The target is a TrfB-related DNA-binding protein from Massilia, or possibly one domain of it. The binding site is mostly helical, mixing hydrophobic patches with charged and polar side chains.

Target sequence: MTPAEFQACVPLVPQLSSERVSAARAVLVDDEKQVDVASRYGITRQAVNNSVKVMWETFQTYQAAKQIEADMTEAALPPGWRVATVAAPGELLDRLQTDVAAAAAAAGIEC

The binder is an antibody Fv, numbered sequentially along each of its chains, VH and VL.

Starting design: VH: QVQLQETGGGLVQPGGSMKISCVTSGFESRLYPMSWVRQSPGKGLEWVAEIKHRYFDYTTYYAPSVKGRFTVSRDDSQNMVYLQMNNLRAEDTGIYYCAQVDLILRDMKYWGQGTTVTVSS VL: DIVLTQTPLTLPVSPGQRATISCRASQSVSDELFNLLNWYQQKPGQPPKLLVHAASVLASGVPARFSGSGSGTDFTLTIHPVEPEDFATYYCQQGYNNVLTFGGGTKLEIK

Structure prediction before any mutation:
Amino acid sequence: MTPAEFQACVPLVPQLSSERVSAARAVLVDDEKQVDVASRYGITRQAVNNSVKVMWETFQTYQAAKQIEADMTEAALPPGWRVATVAAPGELLDRLQTDVAAAAAAAGIEC
Amino acid sequence: QVQLQETGGGLVQPGGSMKISCVTSGFESRLYPMSWVRQSPGKGLEWVAEIKHRYFDYTTYYAPSVKGRFTVSRDDSQNMVYLQMNNLRAEDTGIYYCAQVDLILRDMKYWGQGTTVTVSS
Amino acid sequence: DIVLTQTPLTLPVSPGQRATISCRASQSVSDELFNLLNWYQQKPGQPPKLLVHAASVLASGVPARFSGSGSGTDFTLTIHPVEPEDFATYYCQQGYNNVLTFGGGTKLEIK
């Protein structure tokens, strides 16, 4: 997991103490061994493993929810249309948006 | 991009053993469950085995038809998934696919092209 | 194990008509979050292709003439209108527990 992905999931696991969240971060973001994390935070390896599992499943549930939303959004579009999210230089994004607007107008859909 | 390729199929006699492999490529493939699915000639799909990922201690699950005879394993350092098949029977004949399994939705979006296992005298 | 029973085994239809495929589970495959029933299309010489996940959500790139519905034990895949490229075999698959199972398949044939 990236640090941003982890941080976005923290509010989704209110059942985990801050200590268990920190333990899960050490494993999932920093790739530390569970036994070393358990020793550092003064908790059992089993408690570390449970915290990692809860956070990982929460993240995967979040990803599944995002995929469902994306798929339903795409299904509502005309044939051959797809949705993509891209990071690019702003000038390139501006040109892309202009081309998309022209294609939408030609297809008779509102953007 | 996720890509899967099975290898190692071929002809084997009843009672024999065979190991087939699946090469995985793509970011973080080691973080997903992987399944083997087979298809007998002229028959439907049969799920065979699944191996979980690192955070689930690589726990394995098997269809009743293969339990005790087949062993699924993985080597994430080499991006490999394996199926060791022992005491093979004629009914084990088919195309064997590897597939990546979604942890939550439990669907299989990414499949290999399959490798053929033939168990015949 | 959860047994999935597909009906019919063979479904002859003409292009332009409606095809309805049933999948019945021996026990509920729905939990509090999701209907864990997926649909696949398979053409000869190809691996299966995911069409529908979560019982009713079309996978990316799947045409709107496909639709899935149902919950609990009774699920339906509908194709309307049937196109020439839709003649294939269709499978349901449950993901409710760690032992996955497929339905027996339904072969959609030209009438």

All structures and binding outcomes here come from computation, and none has been measured. Each variant is compared with the reference, the best design up to that point.

Q: VH Tyr55 in CDR-H2 rests against target Leu28, Val52 and Trp56, and VH Phe56 against target Glu57. What do Y55W and F56L do together?

A: The pair is disfavored by the calculation. The variant cannot be placed reliably, so its contacts are unknown. Tryptophan may crowd the tyrosine's niche, or leucine may cover less surface than a ring, but the effects cannot be separated.

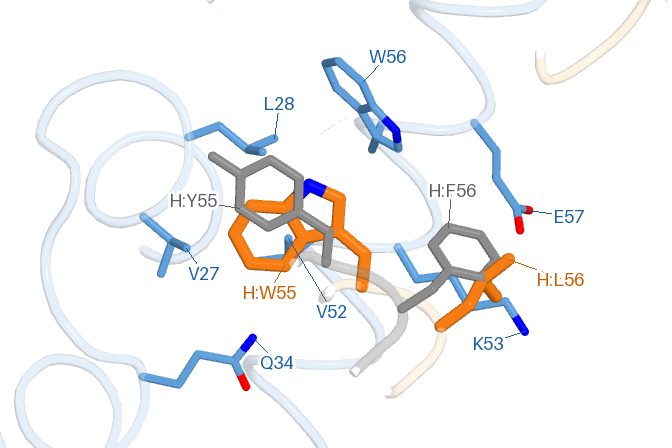
VH Y55W and F56L near target Leu28, Val52, Trp56 and Glu57, with old side chains gray, new ones orange and target residues blue. Here and below, any dashes link polar atoms that lie close in one sampled model; some don't hold up in repeat predictions, and the text doesn't count them.

Q: What about VH F56W, at the same contact with target Glu57, plus VL F34M, which replaces a CDR-L1 ring lying against target Ile68?

A: This variant underperforms in silico, and its binding position is uncertain. Either the bulkier tryptophan or the flexible methionine could fit less well than phenylalanine.

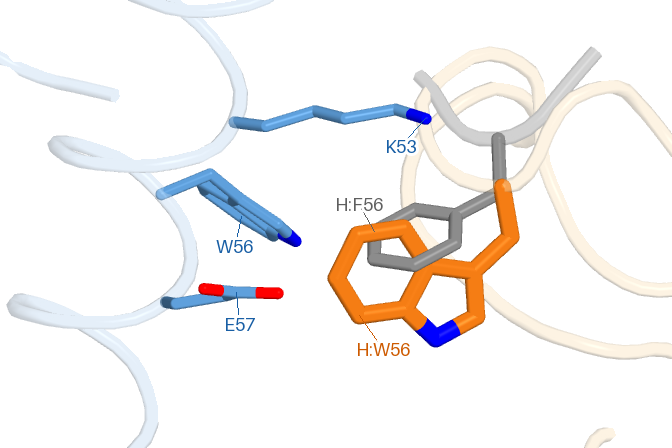
VH F56W beside target Lys53, Trp56 and Glu57.

Q: VH Tyr32 in CDR-H1 grazes target Gln60, while VH Leu105 in CDR-H3 sits against target Ala64 and Ile68. How do Y32R and L105V fare?

A: They come out behind in the prediction, with no dependable model of the complex. Valine may be too short to reach the hydrophobic patch, though the added arginine could also be responsible.

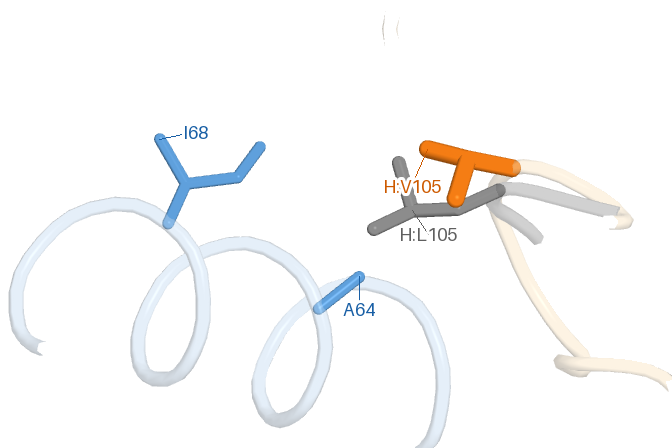
VH L105V, overlaid on the earlier design's pose, with target Ala64 and Ile68.

Q: What if VH L105F alone puts a ring where leucine meets target Ala64 and Ile68?

A: The mutation is predicted to be damaging, and the binder's placement becomes unclear. Phenylalanine is also hydrophobic, so this patch probably selects for size and shape too.

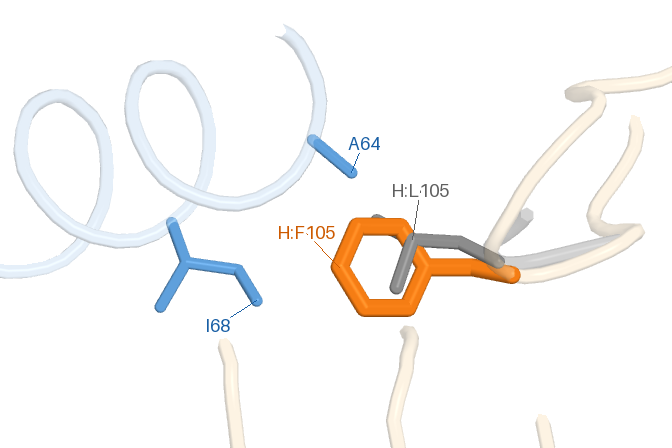
VH L105F, overlaid on the earlier design's pose, with target Ala64 and Ile68.

Q: VH Leu31 in CDR-H1 leans on target Trp56. What does L31D do?

A: It is predicted to stabilize the complex and joins the reference. The aspartate still touches target Trp56 and adds a backbone hydrogen bond to it. Meanwhile, VH His53 loses its hydrogen bond and packing with that tryptophan, and VH Phe56 moves from target Glu57 to Lys53. The smaller, polar side chain may let the loops settle differently around the indole ring.

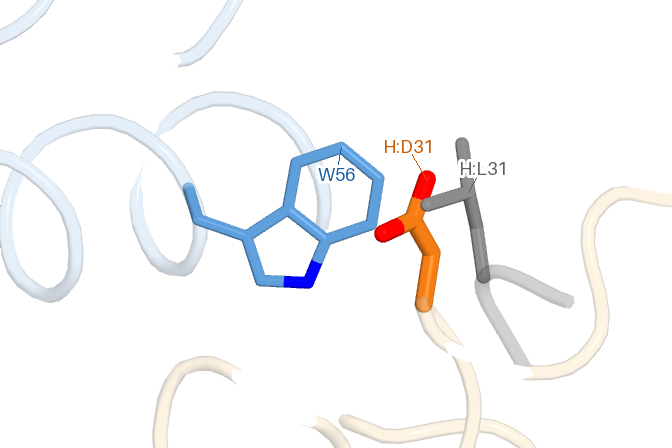
VH L31D beside target Trp56.

Q: VH His53 in CDR-H2 now only brushes target Trp56, and VL Val99 in CDR-L3 has no lasting target contact. What follows from VH H53F with VL V99I?

A: The variant outperforms in silico, and both mutations are carried forward. VH Phe53 packs against target Trp56, while VL Ile99 stays out of contact. VH Phe56 regains target Glu57, and VH Asp57 forms a salt bridge with target Lys53. A nonpolar ring against the indole is a plausible explanation, although neither mutation is tested alone.

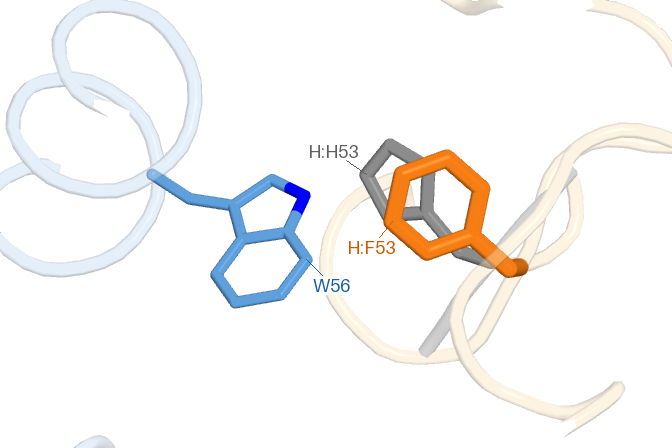
VH H53F beside target Trp56.

Q: Neither VH Lys109 in CDR-H3 nor VL Asp31 in CDR-L1 holds a steady target contact. How does the design respond to VH K109Q and VL D31S?

A: The prediction hardly moves, and the reference stands. Neither replacement engages the target, so these charges seem to matter little, at least when removed together.

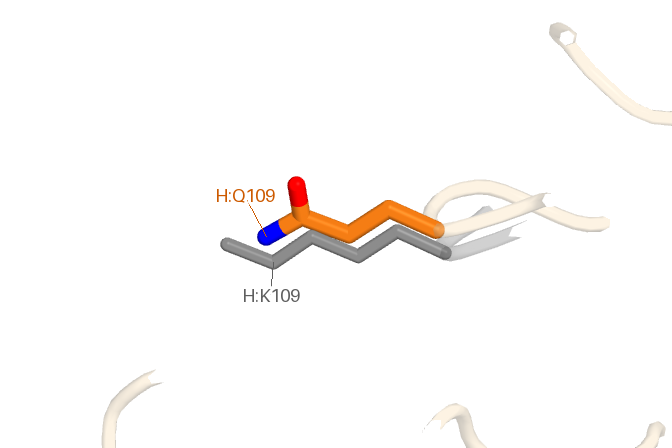
VH K109Q, with no target residue near enough to draw.

Q: VH Lys52 lies in CDR-H2 without a persistent target contact. What does K52R do?

A: It is predicted to be tolerated, without benefit, and is not kept. Arginine preserves the positive charge and likewise finds no partner on the target.

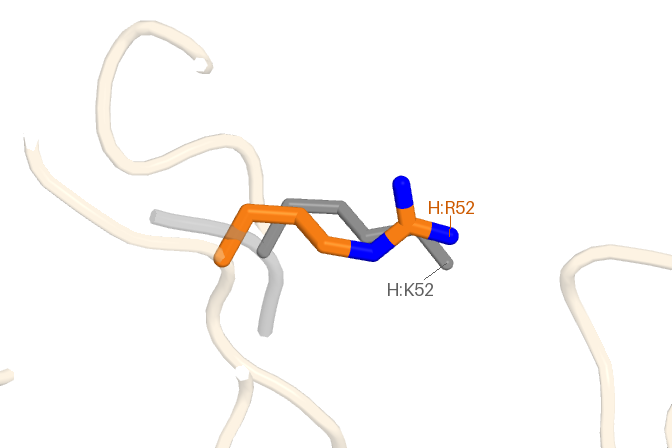
VH K52R, with no target residue close by.

Q: What about VH M108F in CDR-H3 and VL E32K in CDR-L1, where neither original residue steadily touches the target?

A: The variant comes out about level in the prediction, so the reference is unchanged. The new ring and the reversed charge both stay off the interface, which probably explains the indifference.

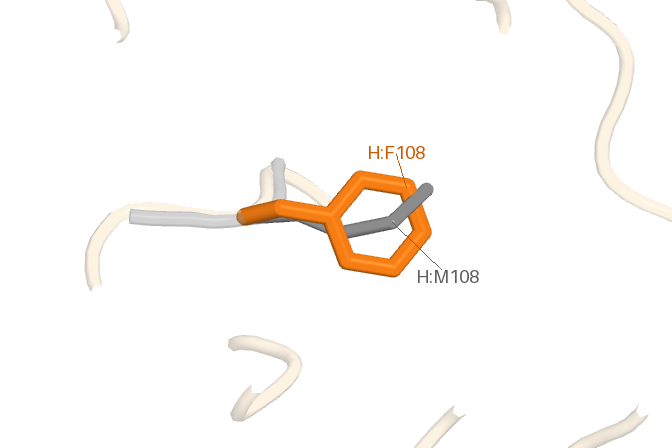
VH M108F, with no target residue within drawing range.

Q: VL His53, in the framework, hydrogen-bonds to target Asp71, which VL Ala59 in CDR-L2 touches lightly. What happens with VL H53D and A59Y?

A: The pair is predicted to destabilize the complex. Neither new residue holds a target contact, and the binder shifts. VH Tyr55 leaves target Val52 for Met1, Val27 and Gln34, VH Phe56 loses target Glu57, and the salt bridge from VH Asp57 to target Lys53 breaks. Aspartate may be repelled by target Asp71, and tyrosine may be too bulky beside it.

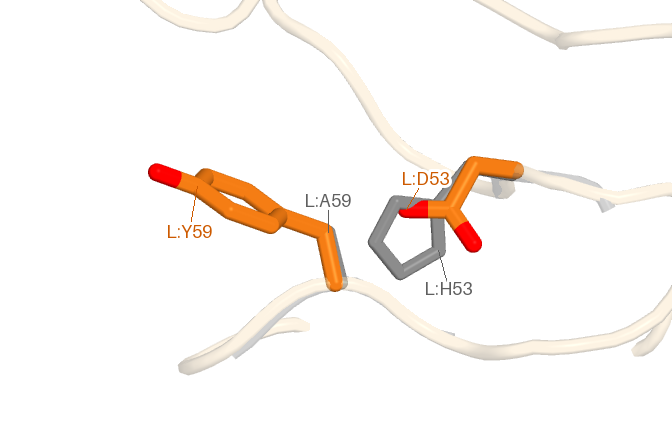
VL H53D and A59Y, with the old binder overlaid on the new pose and no target residue near enough to draw.

Q: VL Asp31 and Leu37, both in CDR-L1, lack steady target contacts. What comes of D31S with L37F?

A: This combination is favored by the calculation and becomes the reference. Neither new residue engages the target, so contacts do not explain the gain. D31S was part of a neutral pair earlier, which hints that Phe37 helps, perhaps by supporting the loop, but L37F is never isolated.

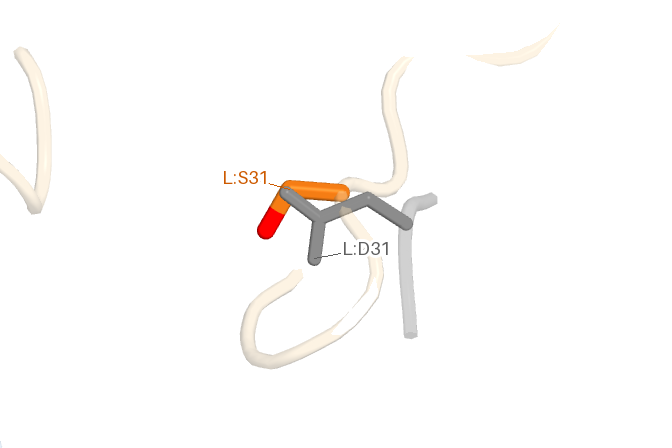
VL D31S, with no target residue close by.

Q: How does VH L105E fare, replacing the leucine against target Ala64 and Ile68?

A: It underperforms in silico by a wide margin, and no trustworthy arrangement emerges. Burying a charge against a nonpolar patch is probably costly. Together with the valine and phenylalanine variants, this suggests that the position needs both leucine's hydrophobicity and its shape.

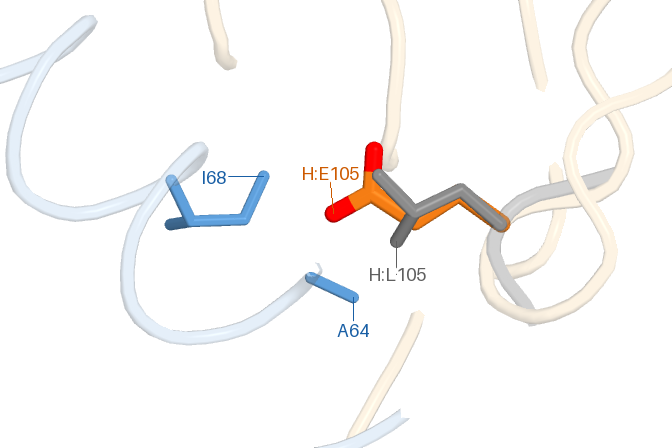
VH L105E, overlaid on the earlier design's pose, with target Ala64 and Ile68.

Q: VH Asp102 in CDR-H3 has no lasting contact with the target. What does D102N do?

A: The calculation sees little difference, and the reference stays. Asparagine is similar in shape and makes no steady contact either, so the charge appears dispensable.

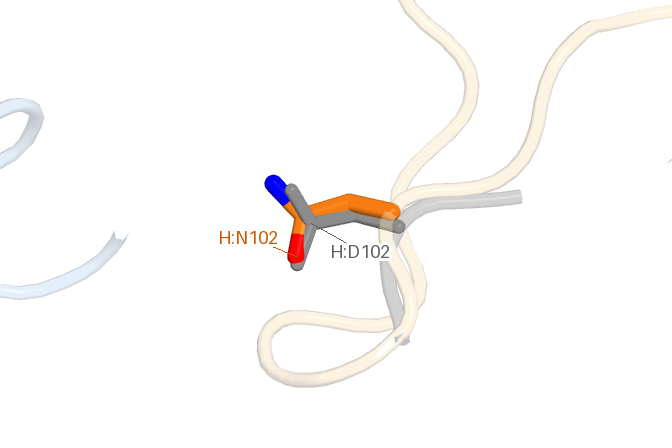
VH D102N, with no target residue within drawing range.

Q: What if VH D102N is combined with VL N97G in CDR-L3, another position off the interface?

A: The pair is predicted to be roughly neutral and is not adopted. Neither new residue engages the target. The salt bridge between VH Asp57 and target Lys53 disappears, suggesting that it is not essential.

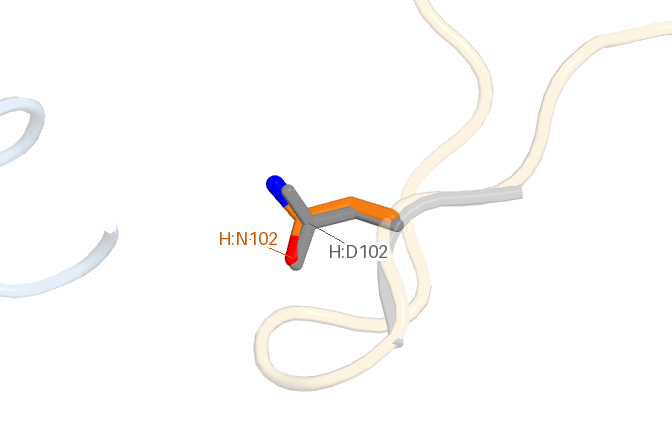
VH D102N, with no target residue near enough to draw.

The best design overall carries VH L31D and H53F with VL D31S, L37F and V99I. It comes out far ahead of the start in the prediction, with a confidently modelled interface.

Final design: VH: QVQLQETGGGLVQPGGSMKISCVTSGFESRDYPMSWVRQSPGKGLEWVAEIKFRYFDYTTYYAPSVKGRFTVSRDDSQNMVYLQMNNLRAEDTGIYYCAQVDLILRDMKYWGQGTTVTVSS VL: DIVLTQTPLTLPVSPGQRATISCRASQSVSSELFNLFNWYQQKPGQPPKLLVHAASVLASGVPARFSGSGSGTDFTLTIHPVEPEDFATYYCQQGYNNILTFGGGTKLEIK

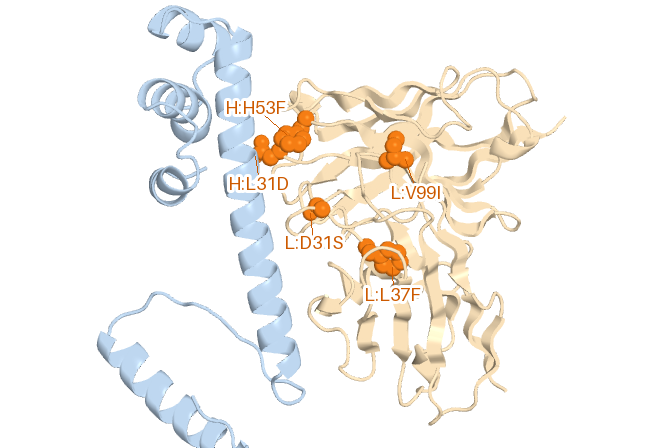
The whole final complex, with the target pale blue, the binder pale orange and side chains that differ from the start as orange spheres.

For this target, the predictions favor aromatic and hydrophobic packing flanked by polar contacts. Target Trp56 is surrounded by VH Asp31, Phe53 and Tyr55, with the tyrosine also covering target Leu28 and Val52. VH Phe56 lies against target Lys53 and Glu57. Along target Gln60, Thr61, Ala64 and Ile68, the models place branched aliphatic side chains: VH Leu103, Ile104 and Leu105. VL Phe34 ends up on target Ala64, and VL Val57 on target Ile68 and Met72.

Around this packing, VH Arg54 pairs with target Asp31, and VH Asp57 with target Arg45 and Lys53. VL His53 hydrogen-bonds to target Asp71, and VL Ser60 and the backbone of VL Gly61 to target Glu74.

The predictions argue against resizing VH Leu105 and especially against making it acidic. On the weaker evidence of paired mutations, they also discourage replacing VH Tyr55, VH Phe56 or VL Phe34, and putting acid or bulk beside target Asp71. Mutations away from the interface mostly leave predicted binding unchanged, though the CDR-L1 pair shows that they can help.